# Designing a Binder for a Mixed-Charge, Aromatic Surface

The target was the Immunity MXAN-0049 protein domain-containing protein, from bacteria. Its binding site posed a mixed problem. Acidic residues (E28, E29, E30, E50, D126) lay among basic ones (R8, R137, R142, R145, R166), with exposed rings (Y9, W33, Y65, Y132, F133) between them. A binder had to match charge with opposite charge and still give the rings something to rest against. The binder was a 90-residue miniprotein with three helices joined by loops. All structures and binding outcomes described here were computed; none was measured at the bench.

Target: MKWYHVIRYGNPVDNPYVAGTGDLIGVEEEDLWSGKPMANWHEAAWIKAETPEDDGEPDDALQSYLHPPIYSARLRQALEAMGITGIQWLPIHVLRPDGTEIPGYAIANIVNLVEGALDLERSDYDVYPPDYFLPERVGKVRGIRIPVLRAEKLKGLDIVRLAEARAAFYVSERFKDAFEQAGCTGHSFCEVEVVGE

Starting binder: SEYELSFEDFSLEELYEEEEEQGGFYDVDELSPSQFDDFDQFQEFIEEEFEDGYLSPLSAFFLLARYAKKNGVPNDEMVEFFRELLESRQ

In silico complex, binder last:
């Protein structure tokens, strides 16, 4: 089965709403890409979305200053209809500058944090050097030019973060098909090599 | 907000076009803006990762916007820094 690196900002509508900042009400943004489900999520959490022009449209994968993806009701329904799991849905109020809501959005908290899926022997990647000024990063993955994933670690999954490099996330062909068949916008997909099939 | 970068200061269309062209190379925003001791350390990180090719212009823009909101950095200061950053890629 094919797997893809998700380009979080790819394939936007022509004049996108971009969600800026808001109030997650006692939640640090960093916890939303930890690979762990949120125990408490406040129903009043909100984020403001703006557009360069007056007649903007929101993407289904919302353009956002927040690192975790924020998905429309349409995209959520397409993923659920495909039977895709591994997402904790955290409703968030996306507010226009005039205070009205763009309804139906939720943060997609990806809870599949997979260890050992990145094939470090075959991947082209860099690590932080020994003299890096942030010592807690030394030896960790700094960037991946060409990711290679291990099929055995992806079995039965459709959306994952990698324990070795959590900033990016990867999706199955099933996810990509659900996204595209629903006509969704706001992500593009770059096929990655999967070994051990 | 005075501490939030805005689209009016930069051509986001150009930044999005560059992001689509970059392909394959994943950014470093696993690092939380709150992990930095101060703005000088944050700027050093952004400059180093951008110069070395680990941050795209769009990723750097959004990371700066998150930092400004969380830490109360004046918008004019962040705009000047980002403009200088983009000029350095020449």
């Amino acid at each position: 089965m094919k797997w893809y690196h998700v380009i979080r900002y790819g394939n936007p509508v022509d004049n996108p709403y971009v969600a800026g900042t808001g109030d997650l009400i006692g939640v640090e943004e960093e916890d939303l890409w930890s690979g762990k489900p949120m125990a408490n999520w406040h129903e009043a959490a909100w984020i403001k979305a703006e557009t360069p022009e007056d007649d903007g449209e929101p993407d289904d994968a919302l353009q956002s200053y927040l690192h975790p993806p924020i998905y429309s009701a349409r995209l959520r329904q397409a993923l659920e209809a495909m039977g895709i799991t591994g997402i904790q849905w955290l409703p968030i109020h996306v507010l226009r500058p005039d205070g009205t809501e763009i309804p139906g959005y939720a943060i997609a908290n990806i809870v599949n944090l997979v260890e050992g899926a990145l094939d470090l022997e075959r991947s082209d990647y860099d690590v932080y050097p020994p003299d890096y000024f942030l010592p807690e990063r030394v030896g960790k993955v700094r960037g991946i030019r060409i990711p290679v994933l291990r099929a055995e670690k992806l079995k039965g999954l459709d959306i994952v973060r990698l324990a070795e490099a959590r900033a990016a996330f990867y999706v199955s062909e099933r996810f990509k098909d659900a996204f595209e068949q629903a006509g969704c916008t706001g992500h593009s997909f770059c096929e990655v090599e999967v070994v051990g099939e | 907000s005075e501490y939030e970068l805005s689209f009016e200061d930069f051509s986001l269309e150009e930044l999005y076009e560059e992001e689509e062209e970059q392909g394959g190379f994943y950014d470093v925003d696993e690092l939380s803006p709150s992990q930095f001791d101060d703005f000088d350390q944050f700027q050093e990180f952004i400059e180093e990762e951008f110069e070395d090719g680990y941050l795209s212009p769009l990723s750097a823009f959004f990371l700066l916007a998150r930092y400004a909101k969380k830490n109360g950095v004046p918008n004019d200061e962040m705009v000047e820094f980002f403009r200088e950053l983009l000029e350095s890629r020449q």

Each mutant below was compared with the running best, which at first was the starting binder.

1. The first mutant carried two changes, E44Y on helix 2 and F62W on helix 3. The binder's E44 had rested against the target's F133, and its F62 had touched the target's Y9, V18 and Y65. E44Y with F62W, applied to this binder, was predicted to yield a binder of the target equivalent to the running best, which stayed as it was. Y44 kept F133, while W62 kept Y65, gained L66 and left Y9 and V18. One large aromatic side chain probably stood in for another.

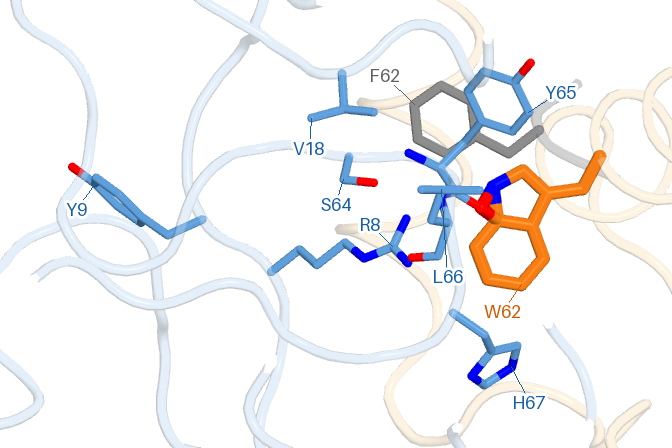
F62W in close-up, with the old side chain gray, the new one orange and target residues, including Y9, V18, Y65 and L66, blue. Each close-up shows one of several predicted models, with close polar atoms joined by dashes; the text follows the consensus of the predictions, so the two can differ.

2. The next changes were E30Y, in a loop, and F62Y, on helix 3. The binder's E30 had formed a salt bridge with the target's R166 and touched W33 and A167; F62 had its contacts with Y9, V18 and Y65. The double mutant's predicted affinity for the target was maintained, and the running best did not change. Y30 still met W33 and R166, and Y62 still met Y9 and Y65. The new aromatic contact may have offset the lost salt bridge.

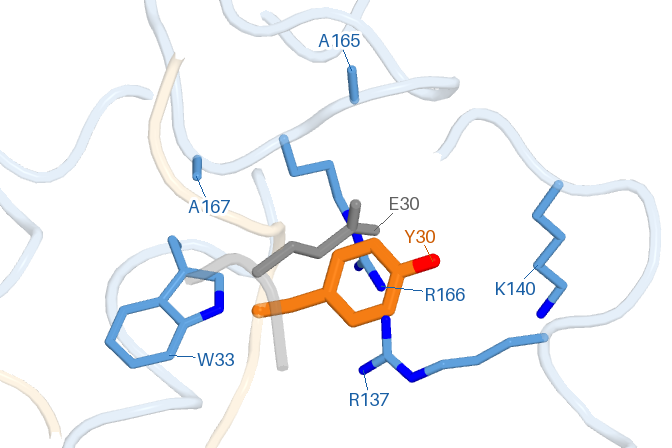
E30Y in close-up, with target residues W33, R166 and A167 among those drawn.

3. Here Y16E, on helix 1, came with E44D, on helix 2. Y16 had lain against the target's Y9 and Q63, with a hydrogen bond to Q63, and E44 had touched F133. The pair was predicted to render the binder less potent at binding the target, so it was dropped. E16 kept only Y9, D44 lost its contact, and the modelled pose shifted. Losing the ring at 16 is a plausible cause, but the two changes were not separated.

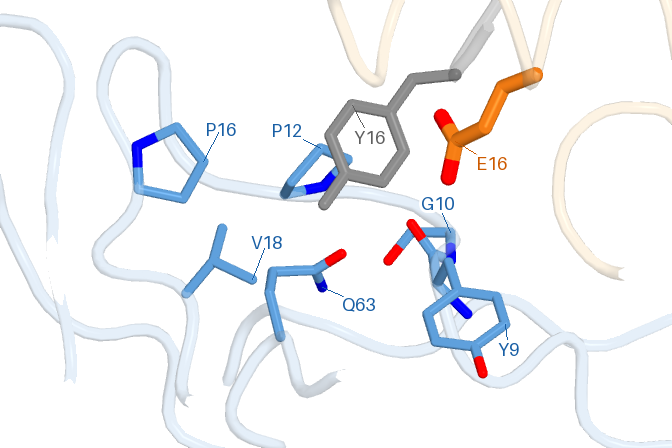
Y16E in close-up, with target residues Y9, G10, P12, V18 and Q63 among those drawn.

4. Y54E, in the loop before helix 3, was paired with K69Q, on helix 3. Y54 had hydrogen-bonded to the target's D126 and also touched R142 and G143; K69 had rested on T21. The predicted effect of the pair on binding was negative, and the running best stood. Q69 still reached T21, but E54 now sat near D126, and two negative charges so close together probably repelled each other.

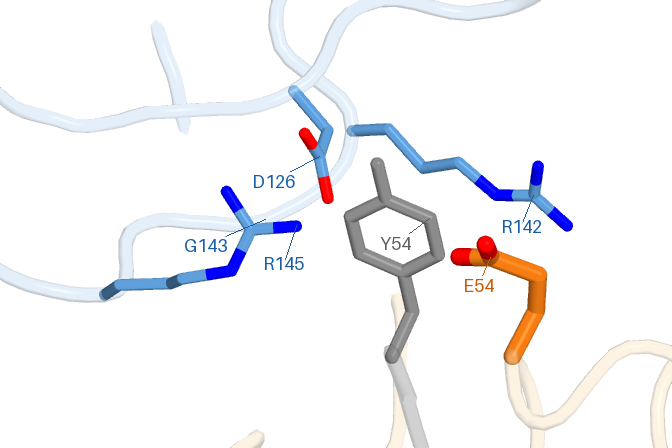
Y54E in close-up, with target residues D126, R142, G143 and R145 drawn.

5. R66Q was a single change on helix 3. The binder's R66 had made a salt bridge with the target's E29 and rested against Y65. With R66Q, the binder likely ranked alongside the running best, by the same predictions, and the change was not kept. Q66 held Y65 and replaced the salt bridge with a hydrogen bond to E29. An uncharged polar side chain seems to have been enough here.

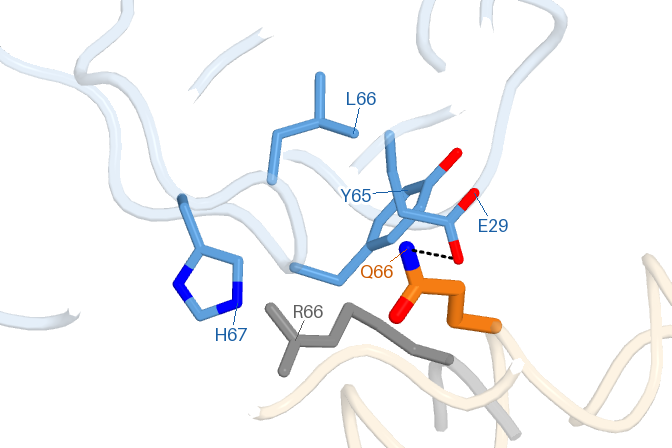
R66Q in close-up, with target residues E29, Y65, L66 and H67 drawn.

6. Two loop residues changed together, E30I and F36V. E30 had its salt bridge with the target's R166 and its contacts with W33 and A167; F36 had touched L134. In the event of this pair, affinity for the target was predicted to stay put, and the running best remained. I30 kept all three neighbors, and its backbone hydrogen-bonded to R137. V36 reached nothing firmly, and the pose shifted. The retained nonpolar contact at 30 may have made up for the lost charge pairing.

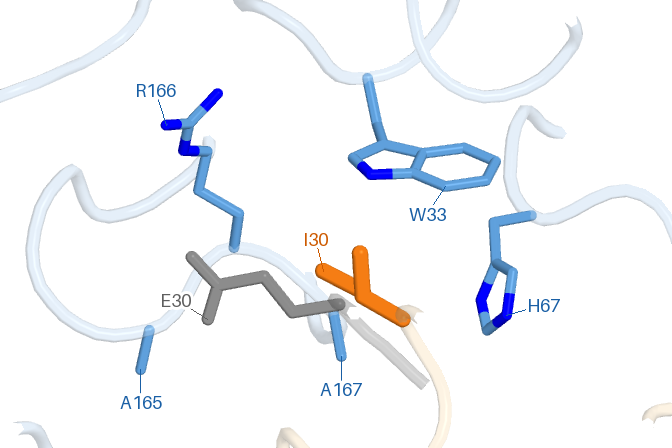
E30I in close-up, with target residues W33, A165, R166 and A167 among those drawn.

7. F25K altered a loop residue that had only grazed the target's I144 and R145. Applied to this binder, it was predicted to yield a binder of the target equivalent to the running best, which was left unchanged. K25 still only brushed I144. With so little contact to begin with, there was probably little to lose.

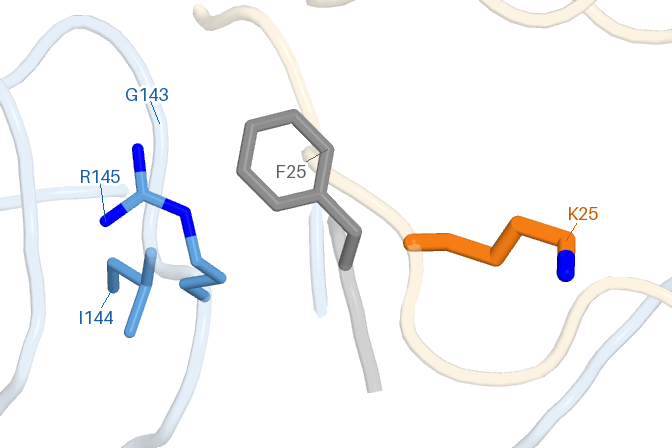
F25K in close-up, with target residues G143, I144 and R145 drawn.

8. R66A returned to helix 3, where R66 paired with the target's E29 and lay against Y65. The R66A mutant's predicted affinity for the target was maintained, though it did not displace the running best. A66 still touched Y65, but the salt bridge was gone. Taken with R66Q, this suggests that the charge at 66 contributed little in this version of the binder.

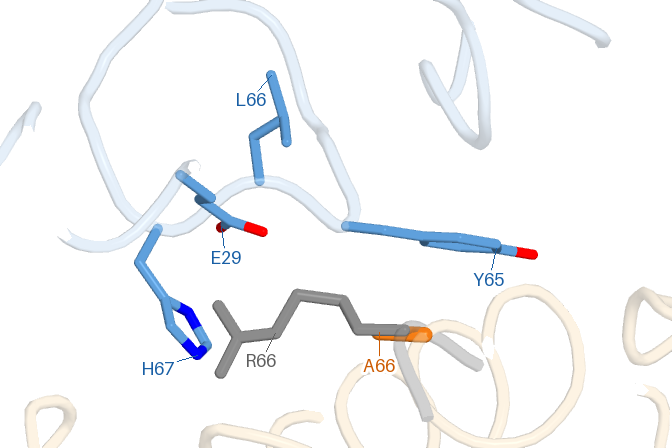
R66A in close-up, with target residues E29, Y65, L66 and H67 drawn.

9. E20A removed a helix 1 side chain that had hydrogen-bonded to the backbone of the target's N11. The change was predicted to render the binder neither more nor less potent at binding the target, and the running best stood. A20 made no lasting contact. That single hydrogen bond was probably worth little overall.

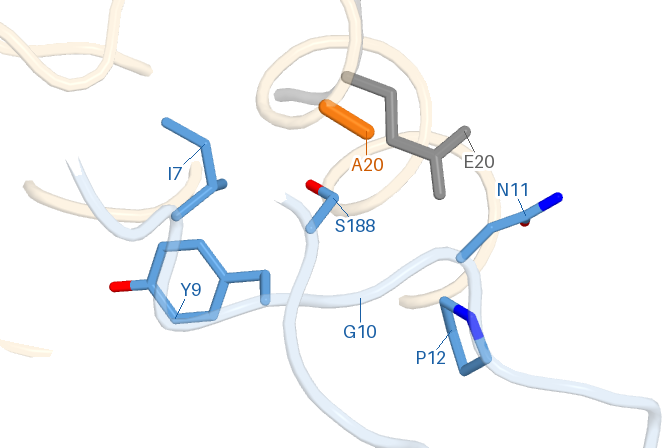
E20A in close-up, with target residues Y9, G10, N11 and P12 among those drawn.

10. D52E lengthened an acidic side chain on helix 2 while keeping its charge. D52 had formed a salt bridge with the target's R142. The predicted effect of D52E on binding was positive, and the mutant became the running best. Yet the modelled E52 only skimmed R142, so the contacts do not explain the gain.

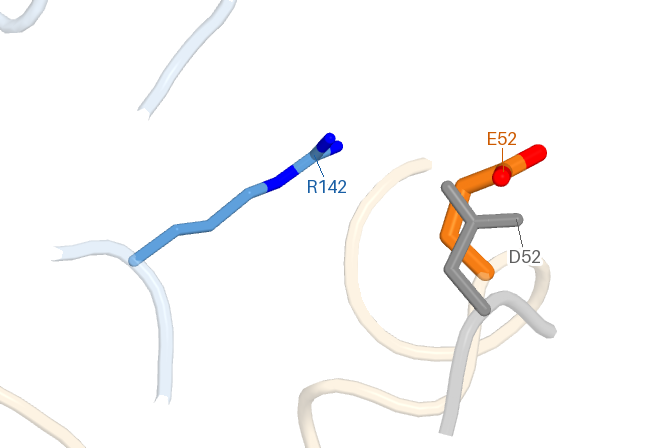
D52E in close-up, with target residue R142 drawn.

11. V28M, in a loop, was joined by F45N, on helix 2. V28 had scarcely met the target's A167, while F45 had rested against Y132, L134 and R137. With both changes, the binder likely ranked above the running best, again as a prediction, and the pair was carried forward. M28 reached A168, and N45 touched F133. The longer side chain at 28 may have helped, though this mutant alone cannot divide the credit.

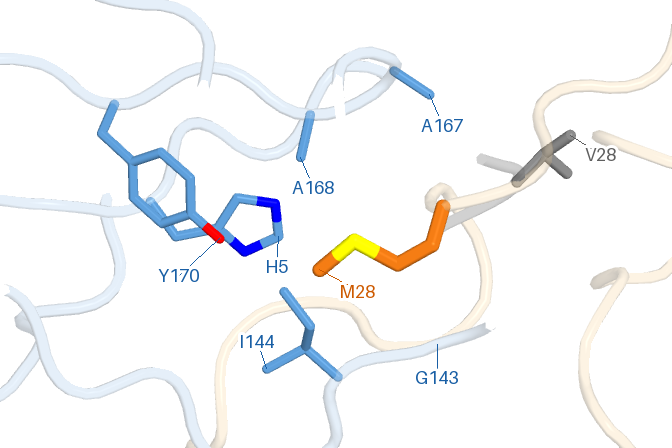
V28M in close-up, with target residues I144, A167 and A168 among those drawn.

12. S34L put a greasy side chain in a loop where S34 had hydrogen-bonded to the target's E30. In the event of S34L, affinity for the target was predicted to decrease, and by a large margin, so the change was discarded. L34 found no firm contact and the pose shifted. Leucine cannot replace the hydrogen bond to a charged residue, which probably contributed to the loss.

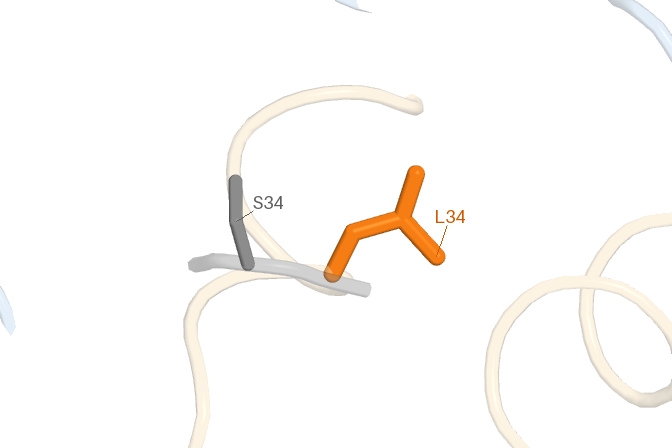
S34L in close-up, with the old binder laid onto the new pose and no target residue close enough to be drawn.

13. F25Y revisited the loop residue at 25, which in the running best now rested against the target's G143, I144 and R145. Applied to this binder, F25Y was predicted to yield a binder of the target equivalent to the running best, which was retained. Y25 kept R145 and picked up H5. The two aromatic side chains are similar in size, which probably explains the even result.

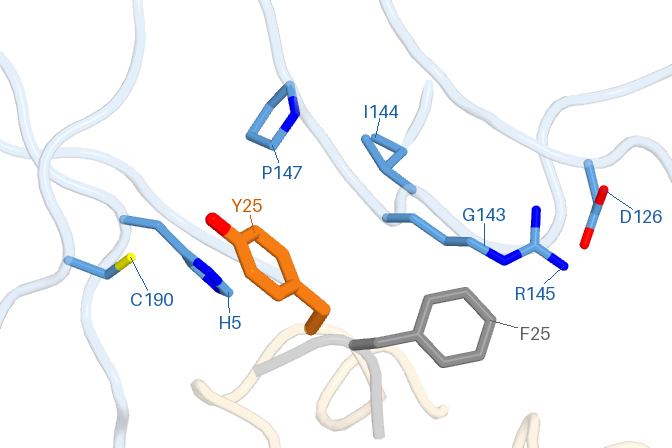
F25Y in close-up, with target residues H5, G143, I144 and R145 among those drawn.

14. S32K, in a loop, accompanied F62M, on helix 3. S32 had hydrogen-bonded to the target's E30, and F62 had touched Y9, V18, S64 and Y65. The double mutant's predicted affinity for the target decreased, and the running best stayed. K32 still lay against E30 without the hydrogen bond, M62 kept only Y65, and the pose shifted. The lost aromatic contact at 62 may be to blame, but the pair leaves this open.

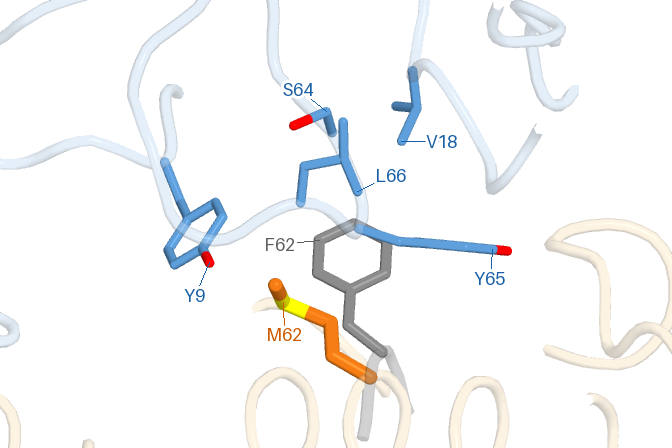
F62M in close-up, with target residues Y9, V18, S64, Y65 and L66 drawn.

15. N45F restored the original phenylalanine on helix 2, in place of the asparagine that touched the target's F133. The change was predicted to render the binder less potent at binding the target, and N45 was kept. F45 met Y132, F133, L134 and R137, more neighbors than before, so its own contacts do not explain the loss. The pose shifted, and the bulky ring may have disturbed the fit elsewhere.

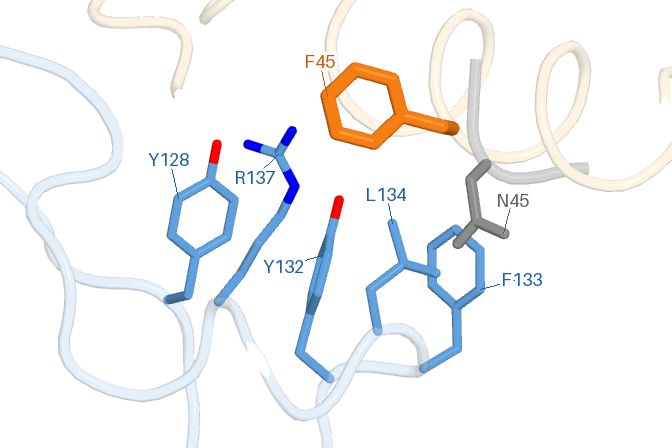
N45F in close-up, with target residues Y128, Y132, F133, L134 and R137 drawn.

16. F7K, in the first loop, came with Q41N, on helix 2. F7 had rested against the target's V18, E50 and Y65, while Q41 had only grazed F133. The predicted effect of the pair on binding was neutral, and neither change was adopted. K7 brushed E50 and N41 touched nothing firmly. Lysine's attraction to the acidic E50 may have partly repaid the lost nonpolar contact.

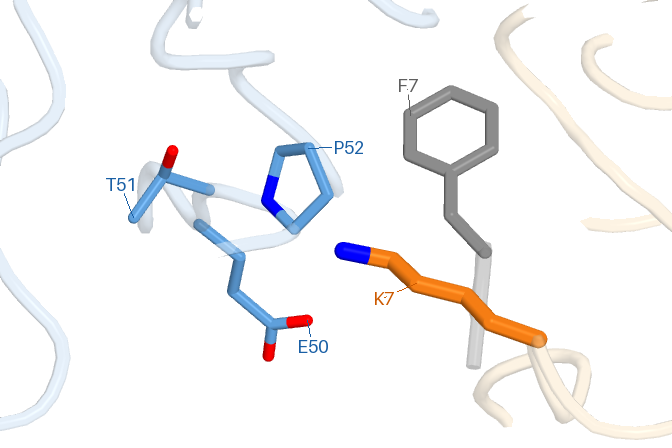
F7K in close-up, with the old binder laid onto the new pose and target residues E50, T51 and P52 drawn.

17. E19S, on helix 1, was combined with K69H, on helix 3. E19 had not touched the target; K69 had rested on T21 and hydrogen-bonded to the backbone of G22. With both changes, the binder likely ranked above the running best, as computed, and became the new one. H69 kept both of K69's contacts and S19 made none, so the contacts do not account for the gain.

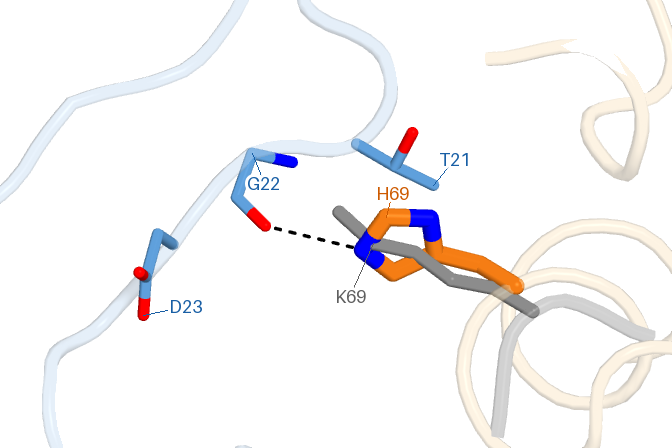
K69H in close-up, with target residues T21, G22 and D23 drawn.

18. E52A, on helix 2, was tried with F62M, on helix 3. E52 now formed a salt bridge with the target's R142, and F62 touched Y9, V18, S64 and Y65. In the event of this pair, affinity for the target was predicted to decrease, and the running best held. A52 lost R142, and M62 lost V18. A missing charge pair is a likely contributor, though the share of each change is unknown.

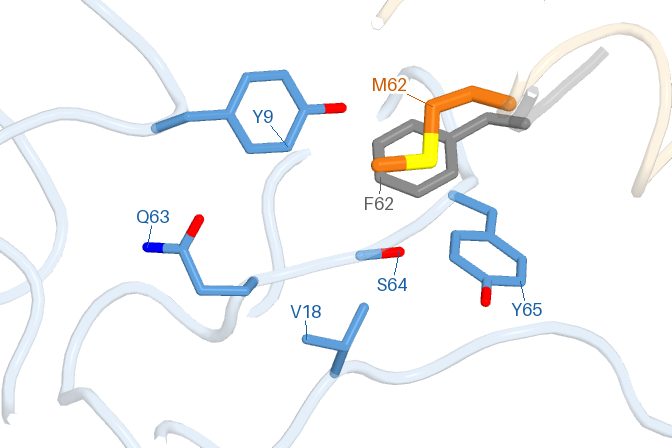
F62M in close-up, with target residues Y9, V18, Q63, S64 and Y65 drawn.

The overall best was therefore the mutant with E19S, V28M, F45N, D52E and K69H. It was predicted to bind far better than the starting binder.

Final binder: SEYELSFEDFSLEELYEESEEQGGFYDMDELSPSQFDDFDQFQENIEEEFEEGYLSPLSAFFLLARYAHKNGVPNDEMVEFFRELLESRQ

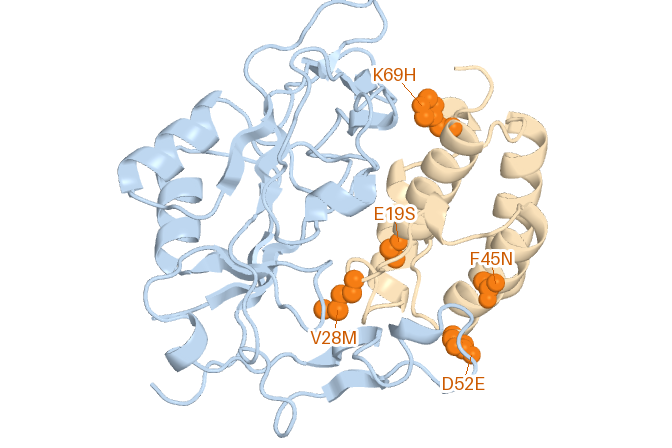
The whole final complex, with the target pale blue, the binder pale orange and the side chains that differ from the start shown as orange spheres.

What does this target want from a binder? The predictions favor an acid at 52, facing the target's R142, with glutamate better than aspartate. They favor an aromatic side chain at 62, beside Y9 and Y65: tryptophan and tyrosine held level, while methionine appeared only in losing pairs. Tyrosine suits 16, near Y9, and 54, near D126; glutamate at either position came with a predicted loss, though always alongside a second change.

A small polar residue belongs at 34, by the target's E30, where leucine alone was predicted to be costly. At 45, asparagine was favored over phenylalanine, even though the ring touched more of the target. Methionine at 28 and histidine at 69 came with predicted gains, but neither was tested alone.

Positions 20, 25 and 66 tolerated their single changes in the predictions, so they are freer places to vary. The things to avoid are an acid beside D126, a greasy side chain facing E30, and the assumption that more contact means tighter predicted binding.